Engineer: The target is a VOC domain-containing protein from Micromonosporaceae.

Target sequence: MSSTPVTWFEIGSDRPDEAQRFYADLFGWTFEEQGGPGGSYRQTAAGGEPGIGGAIRGTDSAADNYAIFYAQVTDVAETCRRAESAGGTVLAPPVTTPSGLTHARLRDPSGNLLGVFTPPAAG

Starting minibinder: GKYFVLEMKEKGFSSPFYLLIEYDEEKNIPTILDFYKNKKDAEKELKKRPGEVYSPNMSEKEKKEIVNSIYLGSGDYKKLEEVLKKQ

This is the structural model for those sequences.
């Protein structure tokens, strides 16, 4: 079993403009907006190496807000099966995108949300 | 394999968009093959595929995770934007 790094984070906010200002003011983060009007996804290097980068994702309500990490795995489907066997819950079956990225969100046995993904295949 | 078209809606877009999806029974993971602005275009591409039309029930929760995957994929969101061509 290989060691699994955490390589991304994601902050779900129902007030993404306010959240972006908060992190920019507090930590000096700069953001690149991805998405149309209303900015559904805002990426940041979060100060750069040796840390990791991440994003702010807009949510529908405060009840849907989160701050999670993403573990980079080699096989999301296998990771999901192992998570369920270990007392976790998979929120939705994973899907592979045209770039080759596969992604899923899980809850650990304590109910904490986290993400897992494989990056796009090298072209 | 099995193929289907999935209608997607996302806040911030003025209209729905469509995914052509392949379900690979060997991998048990749906794969998004491409994006379409019009249902007719997606269905035209679906008809080119072998086998019967497959129409799974997908929850709103599952659809939201698909949108998250598109945002995470390098270049996937940009490809979707180009297809939808925001004016």
């Amino acid at each position: 079993m290989s060691s699994t790094p955490v390589t991304w984070f994601e902050i779900g906010s129902d007030r993404p403009d306010e959240a972006q200002r908060f992190y920019a003011d507090l930590f000096g983060w700069t953001f690149e907006e991805q998405g149309g009007p209303g900015g559904s996804y805002r990426q940041t290097a979060a100060g750069g190496e040796p840390g990791i980068g991440g994003a702010i994702r807009g949510t529908d309500s405060a009840a849907d807000n989160y701050a999670i990490f993403y573990a980079q795995v080699t096989d999301v489907a296998e990771t999901c099966r192992r998570a369920e066997s270990a007392g976790g819950t998979v929120l939705a079956p994973p899907v592979t995108t045209p770039s080759g990225l596969t992604h899923a969100r899980l809850r650990d046995p304590s109910g904490n949300l986290l993400g897992v993904f494989t990056p796009p295949a090298a072209g | 394999g099995k193929y289907f078209v999935l209608e997607m809606k996302e806040k911030g877009f003025s209209s729905p968009f469509y995914l052509l999806i392949e379900y690979d029974e060997e991998k048990n993971i749906p794969t998004i093959l491409d994006f379409y602005k019009n249902k007719k275009d997606a269905e035209k591409e679906l008809k080119k595929r072998p086998g019967e039309v497959y129409s799974p029930n997908m929850s709103e929760k599952e659809k939201k995770e698909i949108v998250n995957s598109i945002y995470l994929g390098s270049g996937d969101y940009k490809k979707l934007e180009e297809v939808l061509k925001k004016q």

All the structures and binding outcomes we discuss are computed, and none is measured.

What happens with I32W in the binder's third strand and L72F in the loop after its second helix?

Analyst: The modelled interface deteriorates sharply. Originally, binder I32 lies against target V95, T97 and P98, while L72 nestles among target Y70, L101 and H103. The mutant cannot be placed reliably. The aromatic rings may be too bulky, but either substitution could be responsible.

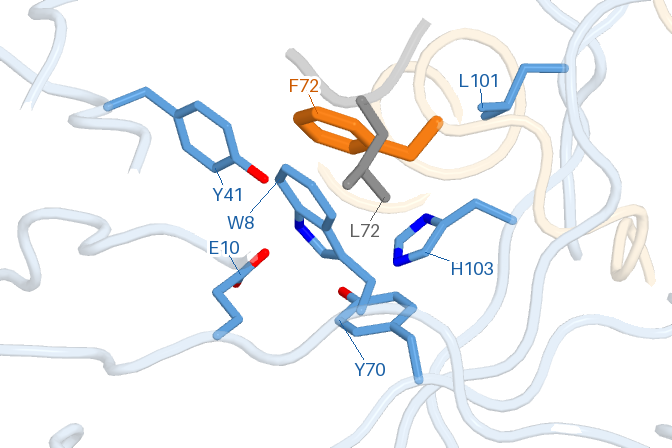
L72F overlaid on the earlier pose near target Y70, L101 and H103, with the old side chain gray, the new one orange and target residues blue. In every panel, a dashed line is a polar contact in that particular model; a bond that most other predictions lack is treated as absent in the text.

Engineer: What about I32V with F35M, both in the third strand?

Analyst: Predicted affinity is lower than for the starting design. Valine keeps the backbone hydrogen bond to target T96 but loses V95 and T97, and methionine only grazes target P98, where phenylalanine rested. Both substitutions seem to thin the packing along this stretch.

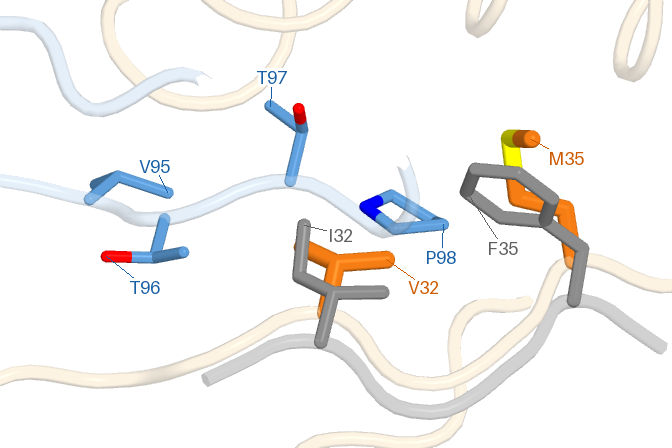
I32V and F35M beside target V95, T96, T97 and P98.

Engineer: And D76L alone, in the third helix?

Analyst: Predicted affinity is much lower. Binder D76 hydrogen-bonds to target T97 and S99, including the S99 backbone. A leucine side chain cannot make those bonds, which probably explains why no dependable binding arrangement emerges.

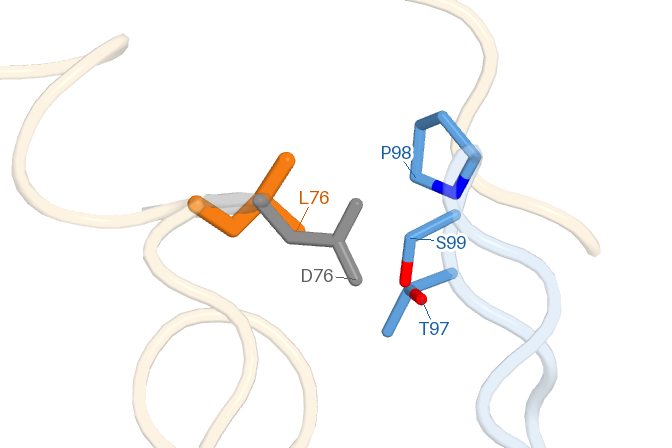
D76L with target T97, P98 and S99.

Engineer: How does S69Q in the second helix fare, paired with K86E near the C-terminus?

Analyst: The modelled interface deteriorates. Serine hydrogen-bonds to target H103; glutamine bonds to it through the backbone and also reaches target V95. However, binder E62 loses target A92 and P93, and E65 loses its packing against target R105, suggesting that the longer side chain disturbs the helix. Position 86 has no lasting target contact either way.

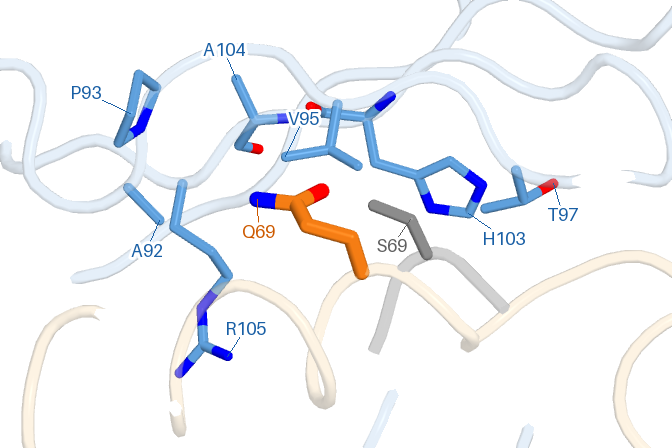
S69Q among target A92, P93, V95, H103 and R105.

Engineer: What do V67L and S69A do in that helix?

Analyst: The modelled interface improves greatly, and this mutant becomes the current lead. Alanine gives up the hydrogen bond to target H103 but stays against it, and binder E65 gains contact with target L91. Position 67 only brushes target R57, before and after. Both new residues favor helices more than the old ones, which may help, though their contributions cannot be separated.

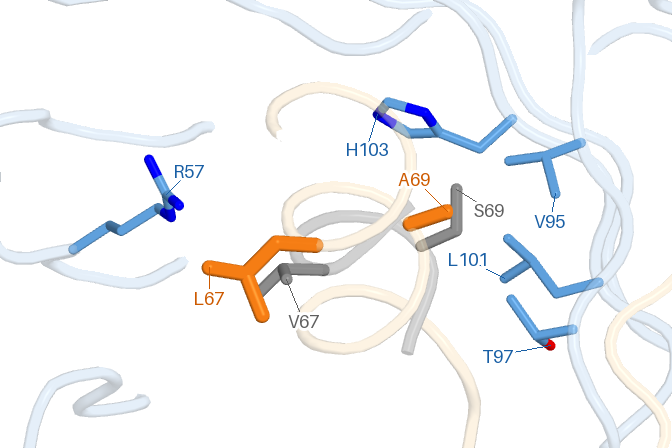
S69A and V67L with target R57, V95 and H103.

Engineer: On that background, what does the neighboring N68S do?

Analyst: Predicted affinity is essentially unchanged, so the current lead keeps N68. Serine hydrogen-bonds to target R57 as asparagine does, apparently filling the same role.

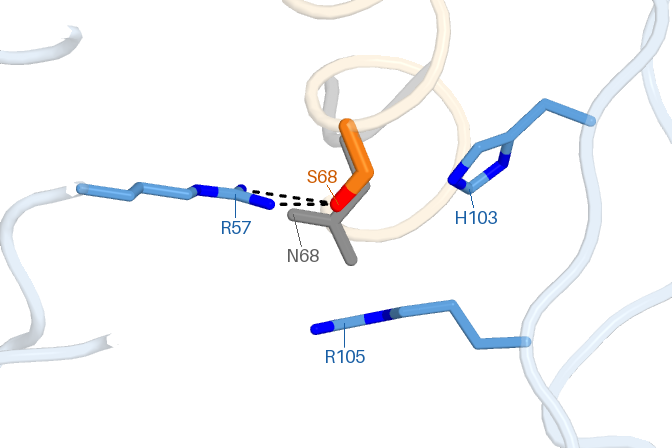
N68S near target R57, H103 and R105.

Engineer: Suppose N68E comes together with I32Q?

Analyst: The modelled interface deteriorates severely, leaving no trustworthy pose. Glutamate might in principle pair with target R57, asparagine's partner, but nothing here shows that. Glutamine puts a polar amide where isoleucine meets the nonpolar target V95 and P98, a plausible cost that this pair does not isolate.

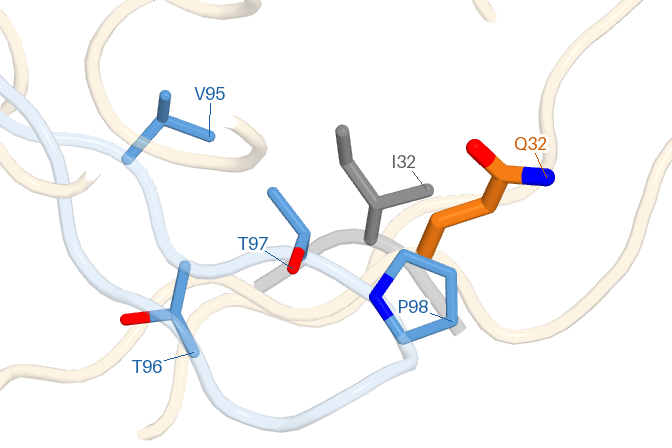
I32Q overlaid on the earlier pose beside target V95, T96, T97 and P98.

Engineer: How about N68A, with S74G in the following loop?

Analyst: Predicted affinity is higher, and both substitutions join the current lead. Alanine loses the hydrogen bond to target R57, while glycine lightly touches target Y41 and Q43, where serine had no stable contact. The backbones of binder Y71 and G73 now hydrogen-bond to target Y41, although binder K64 loses its salt bridge with target D60. Glycine may let the loop settle closer while alanine steadies the helix.

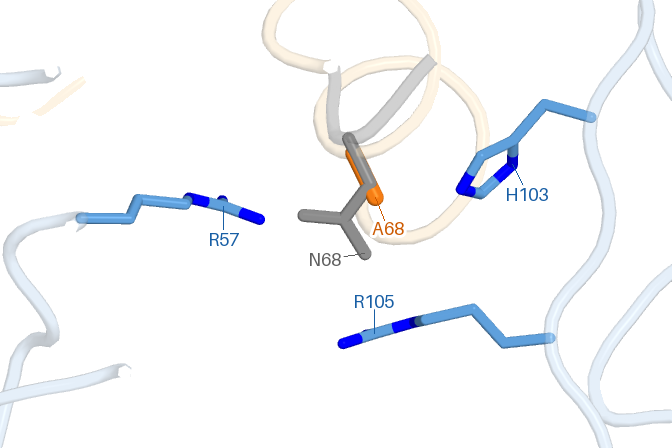
N68A with target R57, H103 and R105.

Engineer: What follows from K61E and A69S, both in the second helix?

Analyst: Predicted affinity is lower. Serine restores the hydrogen bond to target H103, but binder Y71 and G73 lose their backbone bonds to target Y41. Position 61 trades a faint contact with target L91 for one with A92. This fits a preference for alanine at 69, though the charge reversal may also matter.

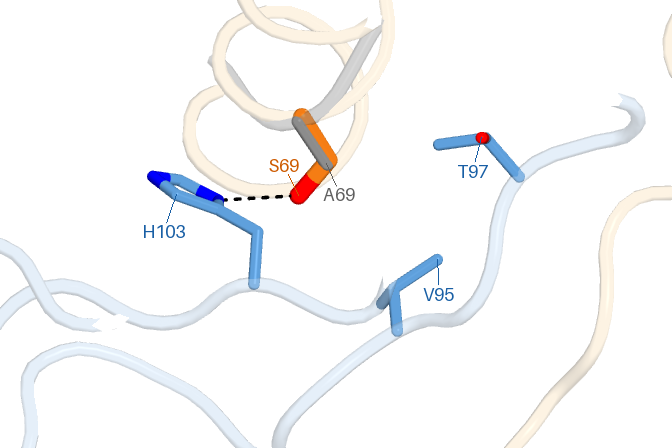
A69S beside target V95, T97 and H103.

Engineer: And L67T with A69N?

Analyst: The modelled interface deteriorates markedly. Asparagine adds hydrogen bonds to target H103, yet binder Y71 loses its packing against target S40 and its backbone bond to Y41. Threonine, like leucine, only skims target R57. Both new residues are poorer helix formers, so the extra bonds may come at the expense of helix shape.

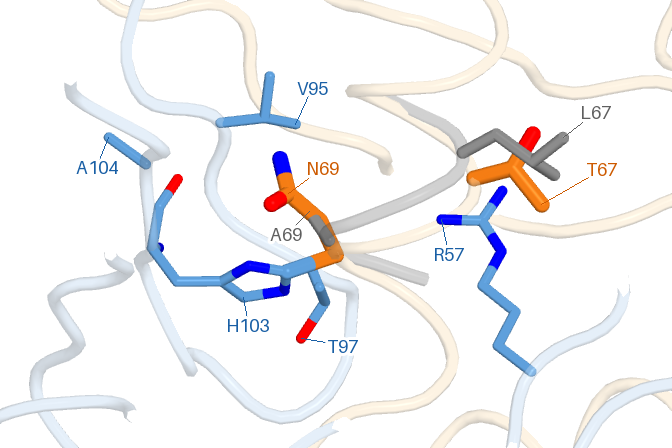
A69N and L67T with target R57, V95 and H103.

Engineer: What about F35I in the third strand and I70V in the second helix?

Analyst: Predicted affinity is far lower. Isoleucine fails to maintain the contact that the F35 ring makes with target P98, while position 70 stays marginally in touch with target T97. Aromatic rings sit well against proline, so that loss is a reasonable suspect, though valine could also alter the binder's own packing.

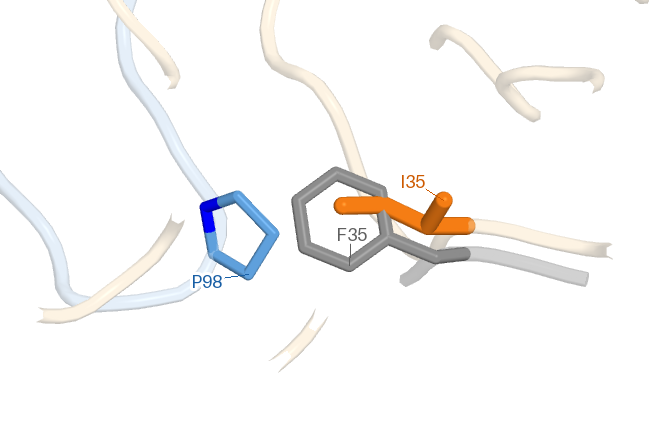
F35I and target P98.

Engineer: Does K85Q, in the third helix, change anything?

Analyst: The modelled interface holds about level, and the current lead stays. Neither side chain engages the target consistently. Binder I32 loses target T97, and Y71 loses its backbone bond to target Y41, so those losses alone are weak explanations for other outcomes.

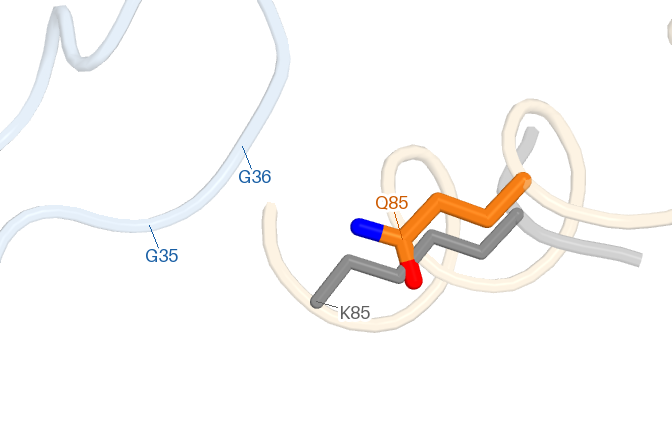
K85Q with target G35 and G36.

Engineer: What happens with P30W in the third strand and I66L in the second helix?

Analyst: Predicted affinity stays about the same, so neither is kept. Tryptophan retains proline's contacts with target V95 and T96, adding contact with P93 and a backbone hydrogen bond to P94. Leucine sits more fully against target V95. Losses elsewhere, including binder Y71 against target S40, may offset these gains.

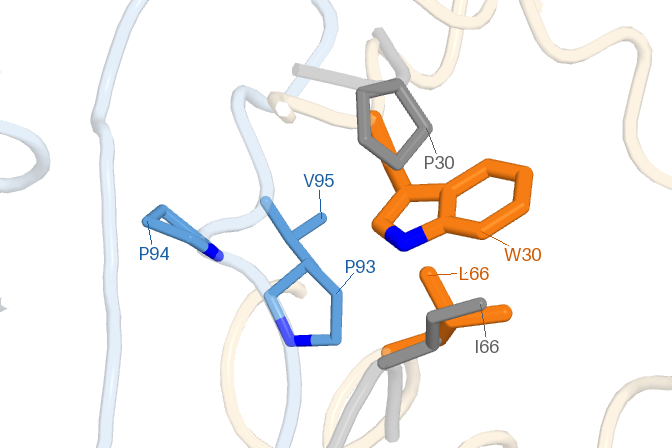
P30W and I66L beside target P93, P94 and V95.

Engineer: And I32N combined with Y77W in the third helix?

Analyst: The modelled interface deteriorates drastically. In the current lead, I32 covers target V95, T97 and P98, and Y77 leans on target Y41. The mutant has no reliable placement to compare. A polar residue at 32 is again a suspect, but the larger ring at 77 could contribute.

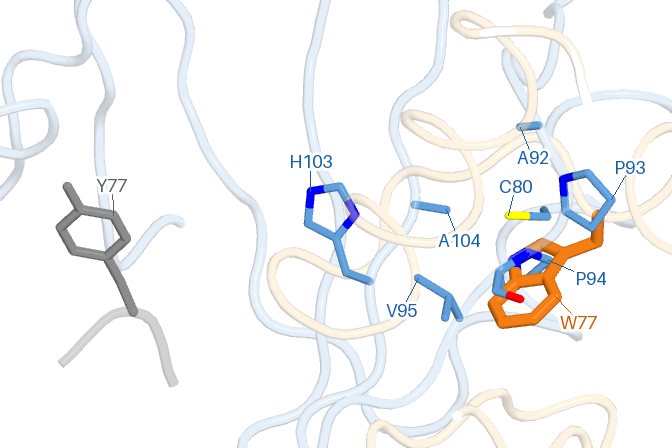
Y77W overlaid on the earlier pose, with target residues including P93, P94, V95 and H103.

Engineer: How does I32F do alongside E81Q, also a third-helix substitution?

Analyst: Predicted affinity is much lower. Phenylalanine keeps the backbone bond to target T96 and lies along T96, T97 and P98, but loses V95. Glutamine drops the contacts that E81 makes with target G35 and G36. Either loss could matter, as could binder Y71 parting from target S40.

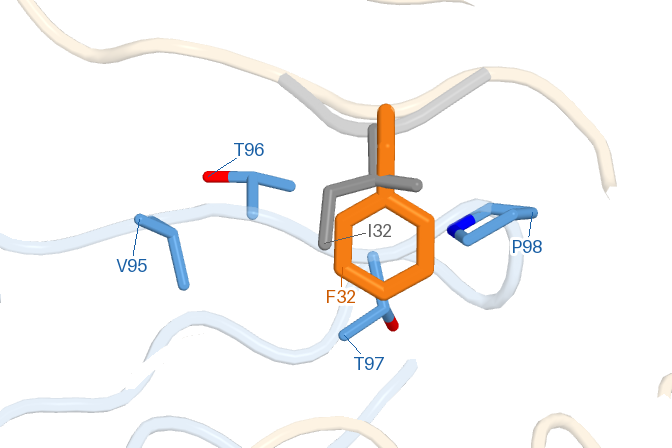
I32F against target V95, T96, T97 and P98.

Engineer: What does P30L do by itself?

Analyst: The modelled interface improves, making this mutant the current lead. Leucine keeps target V95 and T96, reaches P93 and adds a backbone hydrogen bond to P94. Binder N28 and I29 gain contacts nearby, though I29 leaves target V95. Unlike proline, leucine has a backbone NH to donate, which probably extends the strand pairing. Tryptophan makes that bond too without a net gain, so side-chain size or its companion I66L may account for the difference.

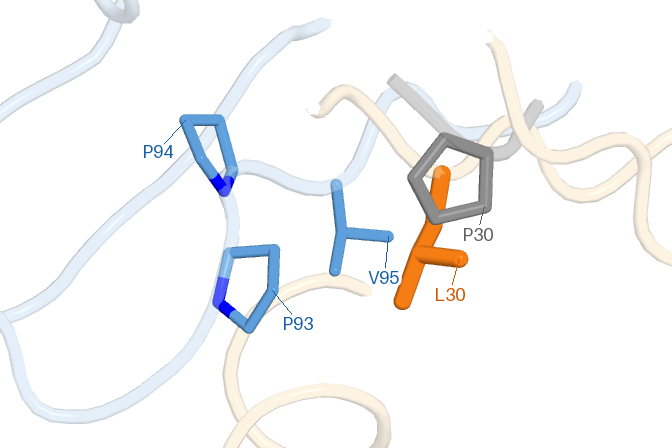
P30L beside target P93, P94 and V95.

Engineer: And N28L in that strand, with I70Y in the second helix?

Analyst: Predicted affinity is far lower. Asparagine rests against target P93, whereas leucine only grazes P93 and P94. Tyrosine exchanges a slight contact with target T97 for one with P37. Binder Y71, D76 and Y77 lose packing against target S40, T97 and G36, respectively, so the larger ring may displace that region, though its effect is not isolated.

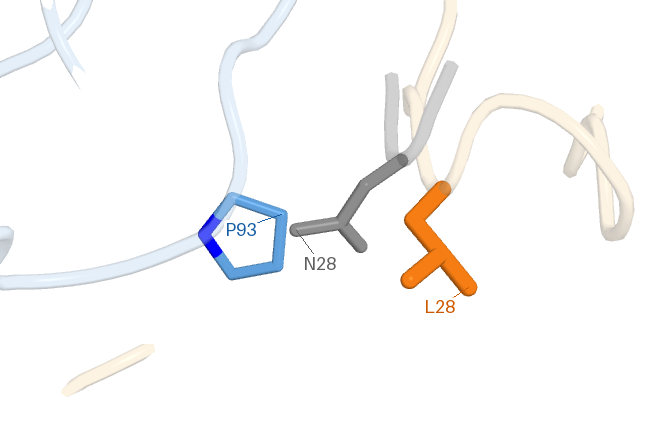
N28L and target P93.

Engineer: Which design comes out best overall?

Analyst: The one carrying P30L, V67L, N68A, S69A and S74G. Its predicted affinity is much higher than the starting design's, and its interface is modelled with confidence.

Final sequence: GKYFVLEMKEKGFSSPFYLLIEYDEEKNILTILDFYKNKKDAEKELKKRPGEVYSPNMSEKEKKEILAAIYLGGGDYKKLEEVLKKQ

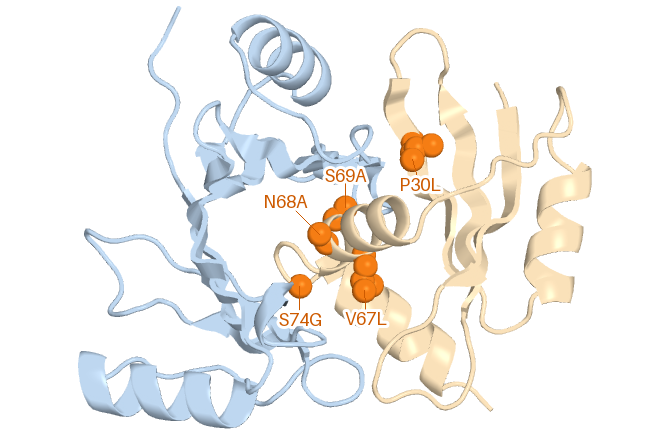
The whole final complex, with the target pale blue, the binder pale orange and side chains that differ from the start as orange spheres.

Engineer: What does this target want from a binder?

Analyst: The predictions favor a strand that pairs its backbone with target P94 and T96 and covers P93, V95 and P98 with nonpolar side chains: leucine at binder position 30, isoleucine at 32 and phenylalanine at 35.

In the second helix, they favor a small alanine at 69 against target V95 and H103, with helix-friendly L67 and A68 before it and glycine at 74 in the next loop, although all four arrive in paired substitutions. The model also places binder E65 in a salt bridge with target R105, Y71 against target S40, Y41 and R57, and L72 in a largely aromatic pocket formed by target W8, Y70, L101, H103 and F117. At binder position 76, a hydrogen-bond acceptor such as aspartate suits target T97 and S99.

The clearest substitution to avoid is D76L. Paired substitutions also argue against smaller, polar or aromatic replacements for I32, polar residues at 69, losing the ring at 35, and changing I70 or L72. Extra hydrogen bonds alone do not ensure higher predicted affinity; the favored designs combine backbone pairing with closely fitting side chains.